# Designing a nanobody against a SnoaL-like protein

The target is a SnoaL-like domain-containing protein from Sorangium cellulosum.

Target sequence: MDVKEPHQMNAIFADAFNAGDLDRIMALYEPGAVLAPAPGQRAAGAPAIREAIGALLALRGRMASKNNYCMQAGDIALLQGEWRLSFVGPDGEEVTETARSAEVVRRQPDGTWRYVLDHPAGDDTPR

Starting nanobody, numbered sequentially along the chain: DVQLVESGGGLVQPGGSLRLSCAASESTSISLIMAWYRQGPGEQRELVAVILLVGVTNYADSVKGRFTISRDNAKNMVYLLMSNLRPEDTAVYYCNRDENGPWGQGTQVTVSS

Folding the sequences together gives this model.
């Protein structure tokens, strides 16, 4: 699904996540993007991001995501998302996690948008 | 590709404690969701503890209140602190991102008097 407006990125990510569609998720990232899931940790480039997201999808969770802010300057936008992830935990009950993310997205030559930086725990101080 | 290496197992008496460690060989990958699994003799591998992206944890009923999962993202380490150990905790313990592998060698925990 092509993303035409930057503020739509996080919701479209959640839709692809819930569909279990790793290829659609990867299409949302630039080939050289960085997924920075926590301070001091990063998955740089498509192979590393694919591995990290694939492992996350294997937990068969569900995601809800909305975009709080979209601050655009030309071909670059800074996003803040707010997401909820749930799955069945080791005790057989639903485990839920929520956080605010920070993302940088860039407009492509064809007018669609892709992640350049994705920081799911955007409230945490980077180290 | 990421290798996960478990360590810290050993022989302990009932009621004892151990801290297991899980080291990632690369900086790229252990910070999303990490889990500890165990496999006792002749048993299926079972999930015992999970730590989520921003630190939410969950535990199997059999280990709640006795085991604590944690991580140190700066060191690419995940830990399992096991206390008040029981003979039924005897197993090979593995860390992983999900149940599909690849699996490391694991670390043996044996609880006996």
């Amino acid at each position: 699904m092509d993303v035409k407006e930057p503020h739509q990125m996080n919701a479209i990510f959640a839709d692809a996540f819930n569909a279990g569609d790793l290829d659609r998720i990867m299409a949302l990232y630039e080939p050289g993007a960085v997924l920075a899931p926590a301070p001091g940790q990063r998955a740089a480039g498509a192979p590393a991001i694919r591995e990290a997201i694939g492992a996350l999808l294997a937990l068969r969770g569900r995601m809800a995501s909305k975009n709080n802010y979209c601050m655009q300057a030309g071909d670059i936008a800074l996003l803040q998302g707010e997401w909820r992830l749930s799955f069945v935990g080791p005790d057989g009950e639903e485990v839920t996690e929520t956080a605010r993310s920070a993302e940088v997205v860039r407009r492509q030559p064809d007018g669609t948008w892709r992640y350049v930086l994705d920081h799911p725990a955007g409230d945490d101080t980077p180290r | 590709d990421v290798q996960l290496v478990e360590s810290g197992g050993g022989l302990v008496q009932p009621g004892g404690s151990l801290r297991l460690s899980c080291a990632a060989s690369e900086s790229t990958s252990i910070s999303l969701i990490m889990a500890w699994y165990r496999q006792g003799p002749g048993e299926q591998r079972e999930l015992v503890a999970v730590i989520l992206l921003v630190g939410v944890t969950n535990y199997a009923d059999s280990v709640k209140g006795r085991f604590t999962i944690s991580r140190d993202n700066a060191k690419n380490m995940v830990y399992l602190l096991m206390s008040n150990l029981r003979p039924e905790d005897t197993a090979v313990y593995y860390c992983n991102r999900d149940e599909n592998g690849p699996w490391g060698q694991g670390t043996q925990v044996t609880v006996s008097s």

All structures and binding outcomes here come from computation, and none has been measured.

## Around CDR1

Problem: The starting nanobody serves as the template, the best design so far. What does S29G in CDR1 do to it?

Solution: Predicted binding is essentially unchanged, so the template stays. S29 only grazes the target's Q41, and glycine makes no lasting contact. The serine side chain appears to contribute little.

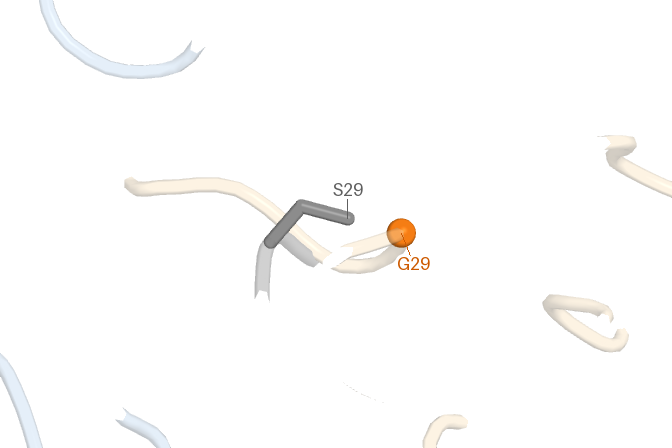
S29G, with no target residue near enough to draw; close-ups show old side chains in gray, new ones in orange and target residues in blue. The close-ups each come from a single predicted structure, whose polar contacts are dashed; the text goes by what most predictions agree on, which may be fewer bonds.

Problem: How do S29E, S31K and I33T in CDR1 fare together with G55R in CDR2?

Solution: This design is a far poorer predicted binder, with no reliable placement on the target. In the template, both serines lie near the target's Q41, I33 rests against its L56 and L59, and the G55 backbone hydrogen-bonds to its E97. Polar threonine may suit the leucines badly, but the new charges could equally be responsible.

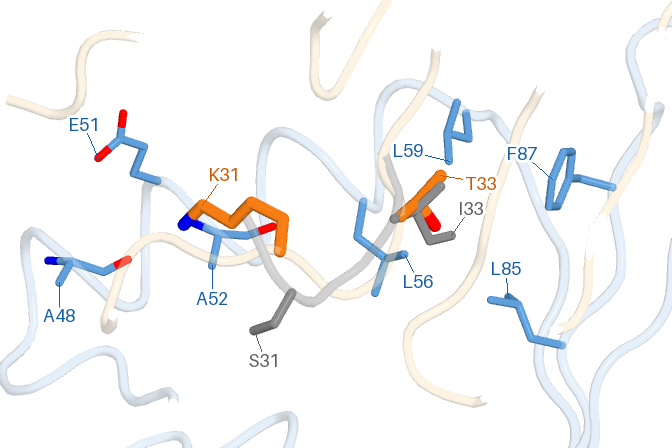
I33T and S31K overlaid on the template's pose, near target residues A52, L56, L59 and F87.

Problem: What about S27T, L32N and I33F in CDR1, with V56L in CDR2?

Solution: The result is a much poorer predicted binder whose position is uncertain. S27 has no steady partner, but L32 sits against the target's P37 and A52, I33 against its leucines, and V56 against its E97. Asparagine removes a nonpolar surface and phenylalanine adds bulk, and either might disturb the fit.

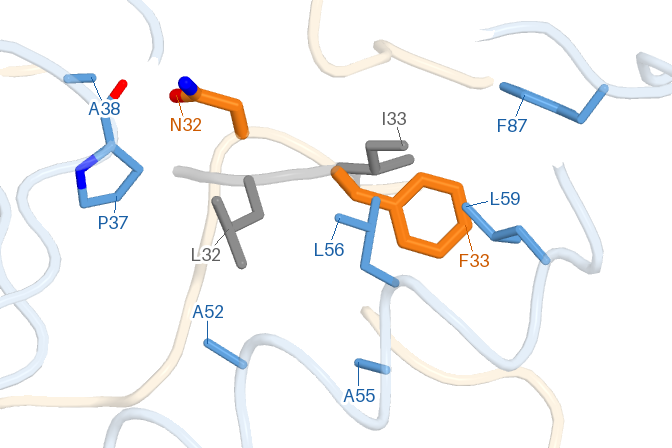
I33F and L32N overlaid on the template's pose, near target residues P37, A52, L56 and L59.

Problem: How does S31D in CDR1 fare alone?

Solution: It makes a far poorer predicted binder. Serine brushes the target's P37, A38 and Q41, while aspartate brushes only Q41. The binder's I30 gains packing, but G55 and V56 lose their backbone hydrogen bonds to the target's E97. A negative charge here may shift how the loops sit.

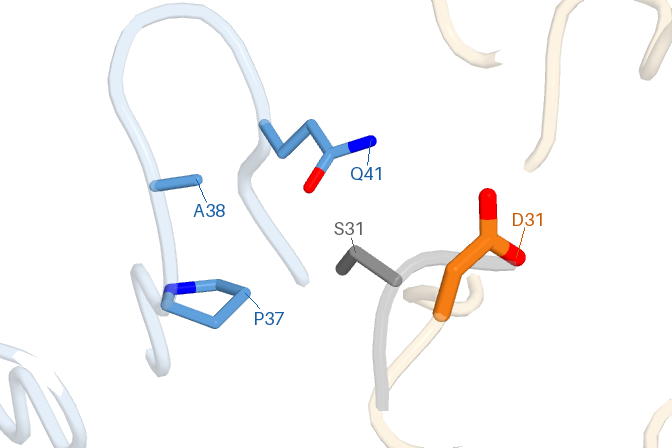
S31D beside target residues P37, A38 and Q41.

## CDR3, CDR2 and the surfaces they face

Problem: What follows from D98N in CDR3?

Solution: This is a far better predicted binder, and it becomes the template. Aspartate rests on the target's A58. Asparagine keeps that contact, reaches L59 and hydrogen-bonds to the backbone of A55. A neutral amide probably suits this nonpolar helix better than a charge, and it can donate a hydrogen bond. Elsewhere, the binder's I30 settles against the target's L35, A43 and A52.

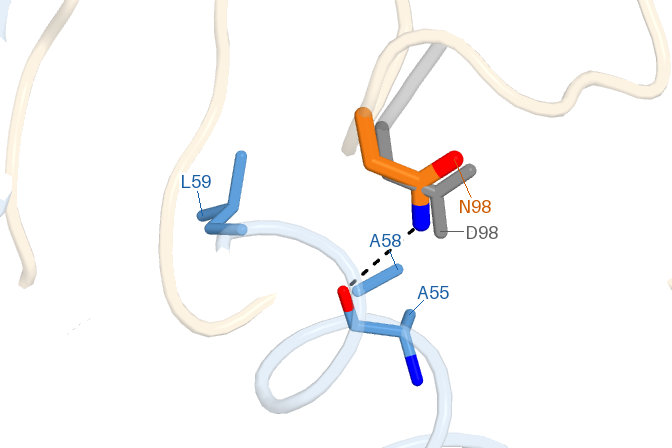
D98N beside target residues A55, A58 and L59.

Problem: Can CDR2 take V50K, L53Y and G55H while CDR3 takes R97E?

Solution: The combination is a much poorer predicted binder, and no dependable pose emerges. In the template, V50 lies on the target's F87 and P90, L53 on its P37, W83 and P120, and G55 bonds to its E97. R97 forms a salt bridge with the target's E51. Burying lysine and reversing that charge are both plausible costs, though neither is isolated.

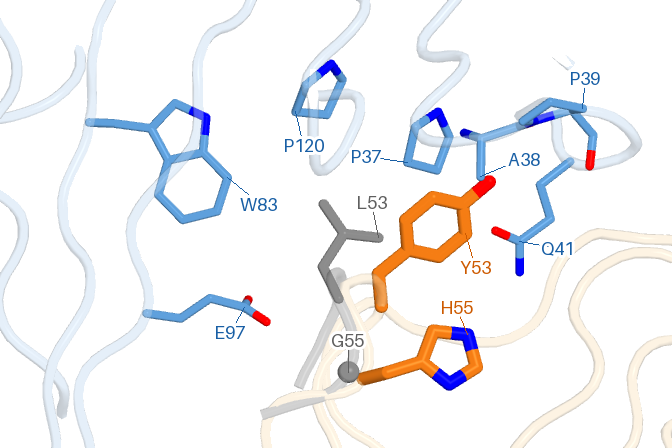
L53Y and G55H overlaid on the template's pose, near target residues P37, W83, E97 and P120.

Problem: What happens with I30V, I33V, V54A and N98T, spread over all three loops?

Solution: They yield a poorer predicted binder. Of I30's broad contact, valine retains only the target's P37 and A43. V33 keeps the target's leucines but misses F87, and A54 still holds E97. T98 loses the hydrogen bond to the target's A55 and hardly meets the helix. Thinner packing overall may explain the decline.

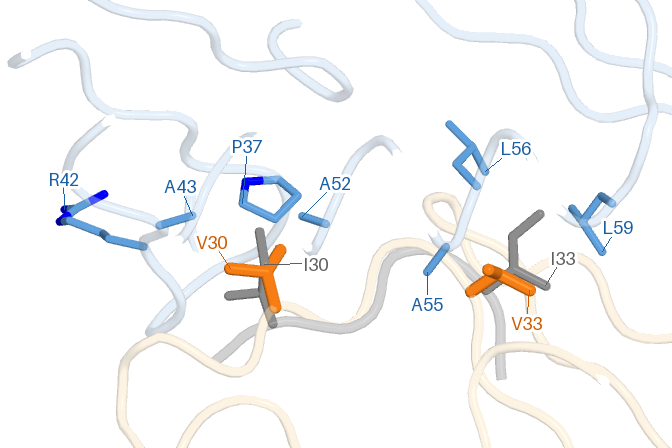
I30V and I33V near target residues P37, A43, L56 and L59.

Problem: Does V56T in CDR2 make a difference?

Solution: The design is an equally good predicted binder, and the template stands. Threonine has valine's branched shape, keeps the packing and backbone bond with the target's E97, and adds a side-chain hydrogen bond to it. That brings no net gain, perhaps because water competes for such bonds.

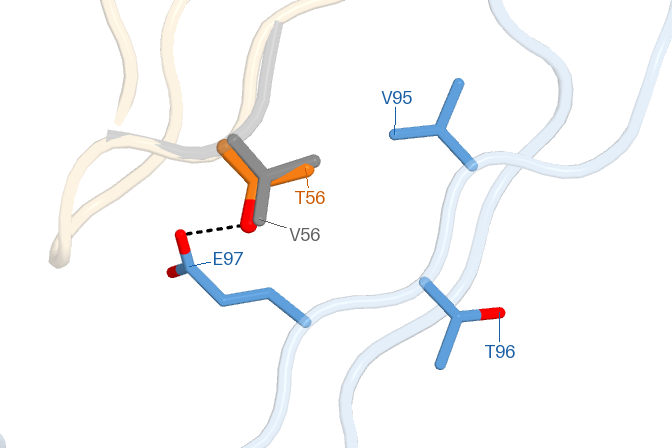
V56T beside target residues V95, T96 and E97.

## The CDR1 edge

Problem: What does T28N in CDR1 change?

Solution: Predicted binding stays level, and the substitution is not kept. Threonine has no steady partner, whereas asparagine hydrogen-bonds to the backbone of the target's A44. This peripheral bond seems to be worth little by itself.

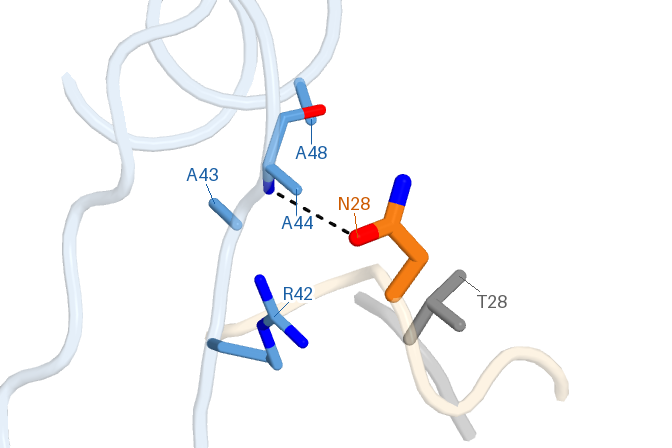
T28N near target residues R42, A43, A44 and A48.

Problem: How does S31F in CDR1 compare with the template?

Solution: It is neither a better nor a poorer predicted binder. Serine skims the target's Q41, and phenylalanine bonds to it through the backbone. Since a large ring is tolerated, the trouble with S31D probably lies in charge rather than size.

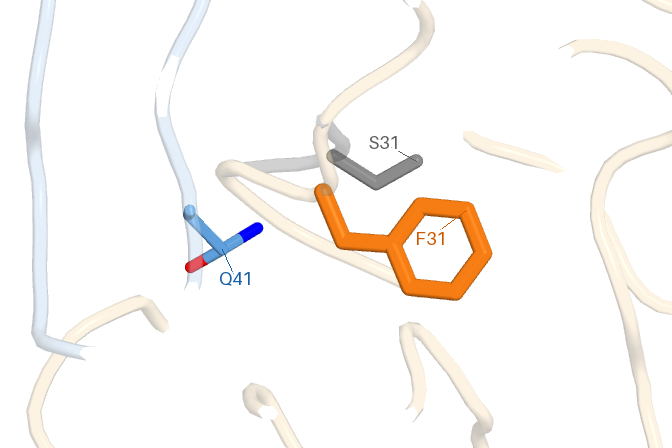
S31F beside target residue Q41.

## Across the three loops

Problem: What comes of I30M in CDR1, N58Y in CDR2, and R97F and N100M in CDR3?

Solution: A far poorer predicted binder results, without a trustworthy pose. The template's I30 nestles among the target's P37, Q41 and A43, N58 hydrogen-bonds to its D91, and R97 pairs with its E51, while N100 is marginal. The aromatic rings cannot reproduce both polar interactions, which may matter.

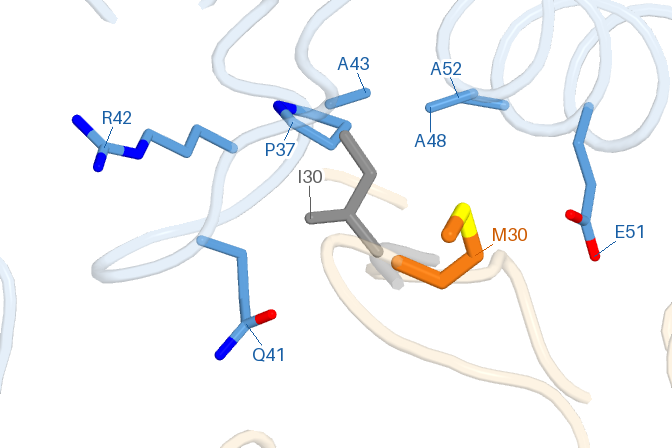
I30M near target residues P37, Q41, A43 and A52.

Problem: And I30L in CDR1, L53W and N58F in CDR2, and N100Y in CDR3?

Solution: This too is a much poorer predicted binder that cannot be placed with confidence. Tryptophan may crowd the space L53 fills beside the target's W83 and P120, and phenylalanine cannot make N58's side-chain bond to the target's D91. The effects of reshaping I30 and enlarging N100 cannot be separated from these.

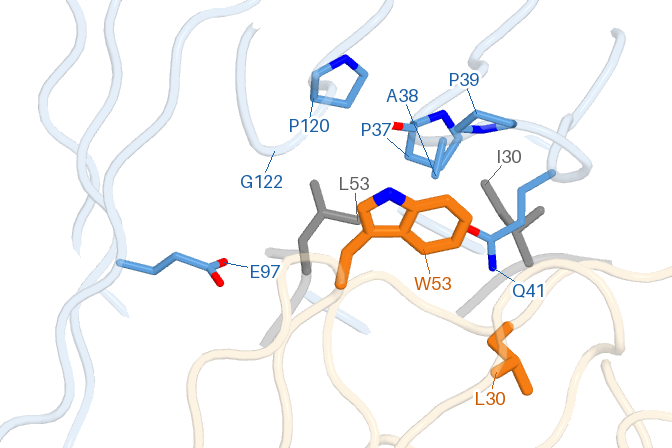
L53W and I30L overlaid on the template's pose, near target residues P37, Q41, E97 and P120.

Problem: How do N58G and Y59T in CDR2 combine with R97K and N98Y in CDR3?

Solution: They give a far poorer predicted binder with an unresolved pose. Y59 has little contact to lose, and lysine preserves R97's charge. However, the asparagines that bond to the target's D91 and A55 both disappear. Every design so far that replaces N58 does badly, but always alongside other substitutions.

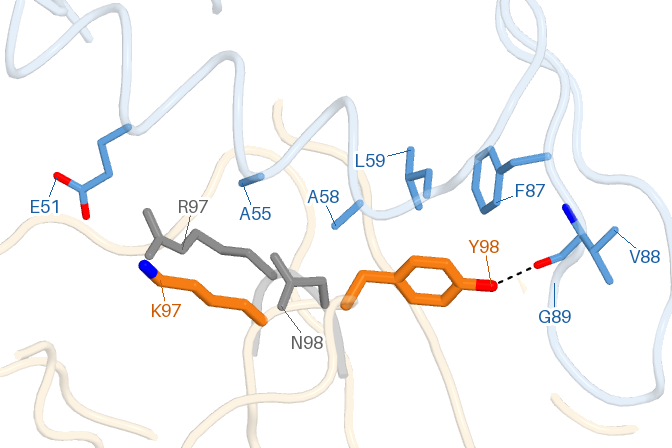
N98Y and R97K near target residues E51, A55, A58 and L59.

## CDR2 along the target's strand

Problem: What is the effect of V56G in CDR2?

Solution: The design is a poorer predicted binder. Valine packs against the target's E97 and bonds to it through the backbone, while glycine scarcely reaches it. The binder's I30 also loses packing. Because threonine is tolerated, a branched side chain may help hold this stretch in shape.

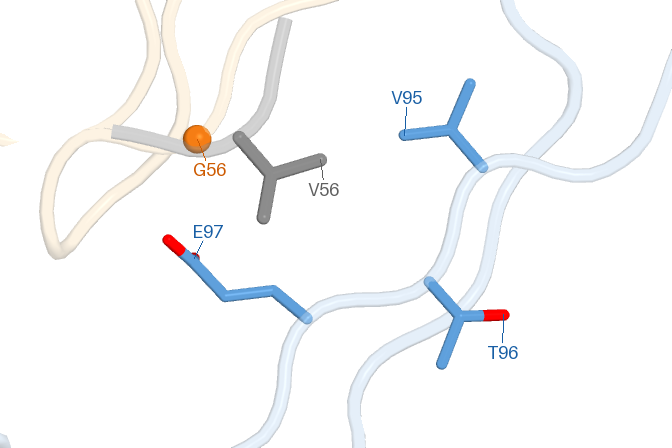
V56G beside target residues V95, T96 and E97.

Problem: How does V54L in CDR2 fare?

Solution: It is a comparable predicted binder, so the template remains. Leucine keeps valine's packing and backbone bond with the target's E97. The binder's V56 loses its own bond to E97 and L53 leaves the target's P120, and the contacts do not explain why these losses carry no evident cost.

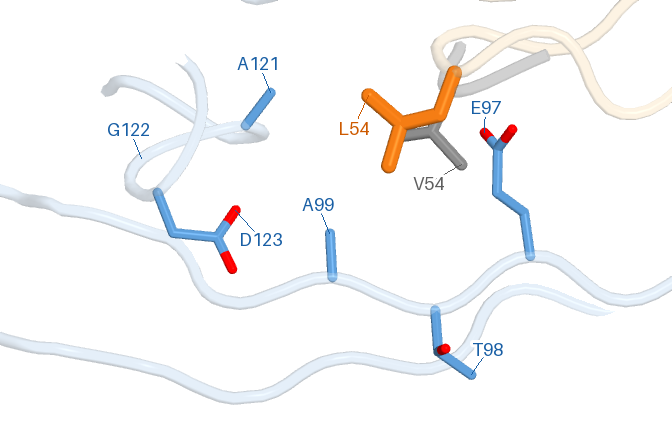
V54L near target residues E97, T98, A99 and A121.

## The target's helix and neighbouring loops

Problem: What happens when T28N and I33V in CDR1, V56T in CDR2 and E99P in CDR3 come together?

Solution: The design is a better predicted binder, and all four pass into the template. N28 bonds to the backbone of the target's A44, T56 bonds to its E97, and V33 retains its L56, L59 and F87. E99 has no steady partner, but proline covers the target's A58 and L59, while N98 gives up those contacts and its hydrogen bond. Trading a charge for nonpolar packing is a plausible benefit, especially as T28N and V56T are neutral alone, but no design isolates it.

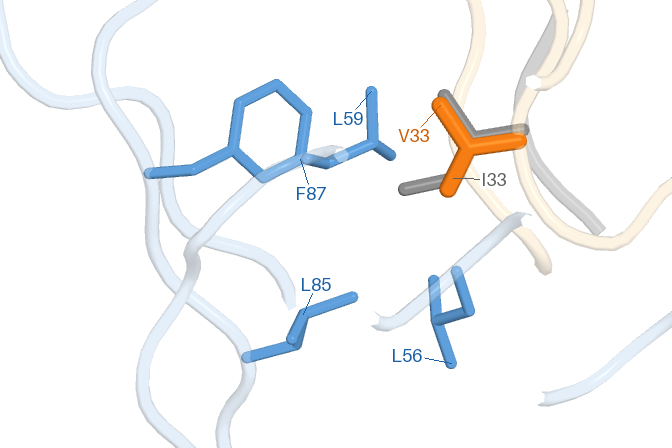
I33V among target residues L56, L59, L85 and F87.

Problem: What does R97V in CDR3 do to this template?

Solution: It makes a poorer predicted binder. Arginine lies along the target's E51 and A55 and forms a salt bridge with E51. Valine touches A55 and L59 but loses the bridge, and the binder's N98 slips off A55. Arginine's charge, its reach or both seem useful here.

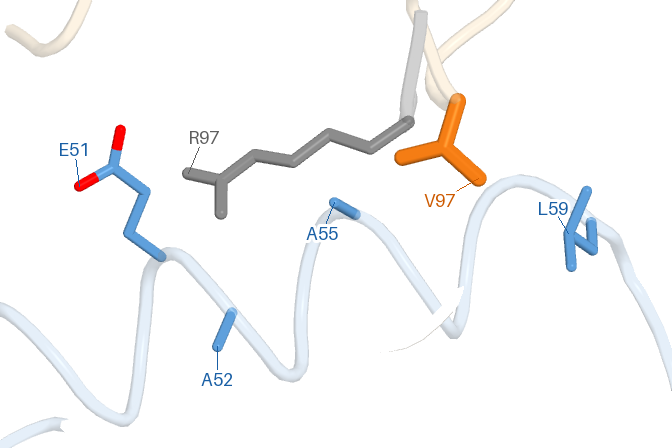
R97V near target residues E51, A52, A55 and L59.

Problem: Does Y59F in CDR2 matter?

Solution: Predicted binding holds steady, and tyrosine stays. Either ring only grazes the target's P90 and D91, so the hydroxyl appears dispensable.

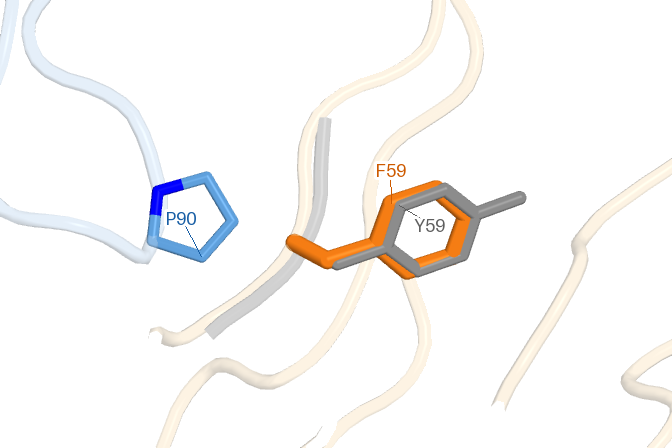
Y59F near target residue P90.

Problem: What does L32I in CDR1 bring?

Solution: This is a better predicted binder and becomes the template. Leucine rests on the target's P37, A52 and L56. Isoleucine keeps L56, reaches W83 and forms a backbone-to-backbone hydrogen bond with P37. The binder's S27 gains bonds to the backbone of the target's R42, although I30 loses some packing. Branching closer to the backbone may reseat the loop.

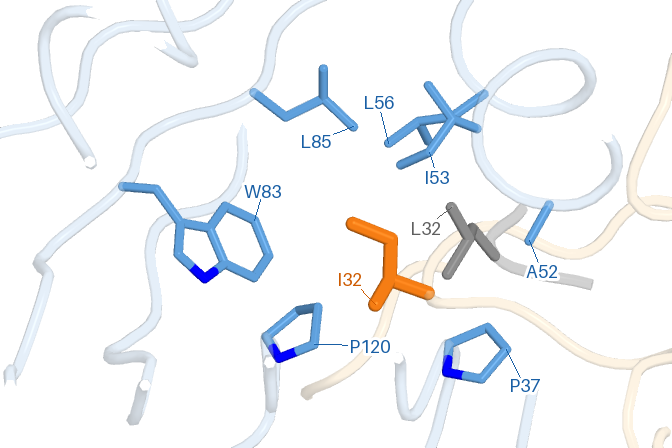
L32I among target residues P37, A52, L56 and W83.

## What the target wants from a binder

The best design carries T28N, L32I, I33V, V56T, D98N and E99P. It is a far better predicted binder than the starting nanobody, and its interface is modelled with confidence.

Final sequence: DVQLVESGGGLVQPGGSLRLSCAASESNSISIVMAWYRQGPGEQRELVAVILLVGTTNYADSVKGRFTISRDNAKNMVYLLMSNLRPEDTAVYYCNRNPNGPWGQGTQVTVSS

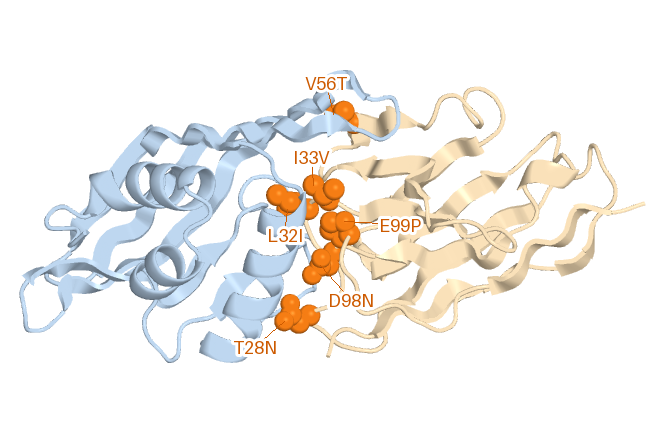
The final complex, with the target in pale blue, the binder in pale orange and side chains that differ from the start as orange spheres.

The predictions favor compact, branched, nonpolar side chains at binder positions 32 and 33, against the target's L56, L59, W83 and F87. CDR1 also hydrogen-bonds to the target's loop at P37, Q41 and R42. Facing the target's helix, CDR3 does best with arginine at 97, neutral asparagine at 98 and, less certainly, proline at 99. In the final pose, R97 packs against the target's A52 and A55 without the salt bridge, so its value may go beyond charge.

In CDR2, the favored designs keep nonpolar V50, L52 and L53, a backbone that bonds to the target's E97, and valine or threonine at 56. The binder's N58 and framework K64 engage the target's D91.

The predictions argue against aspartate at binder positions 31 and 98, glycine at 56 and valine at 97. They also disfavor introducing several bulky or charged residues into the interface at once.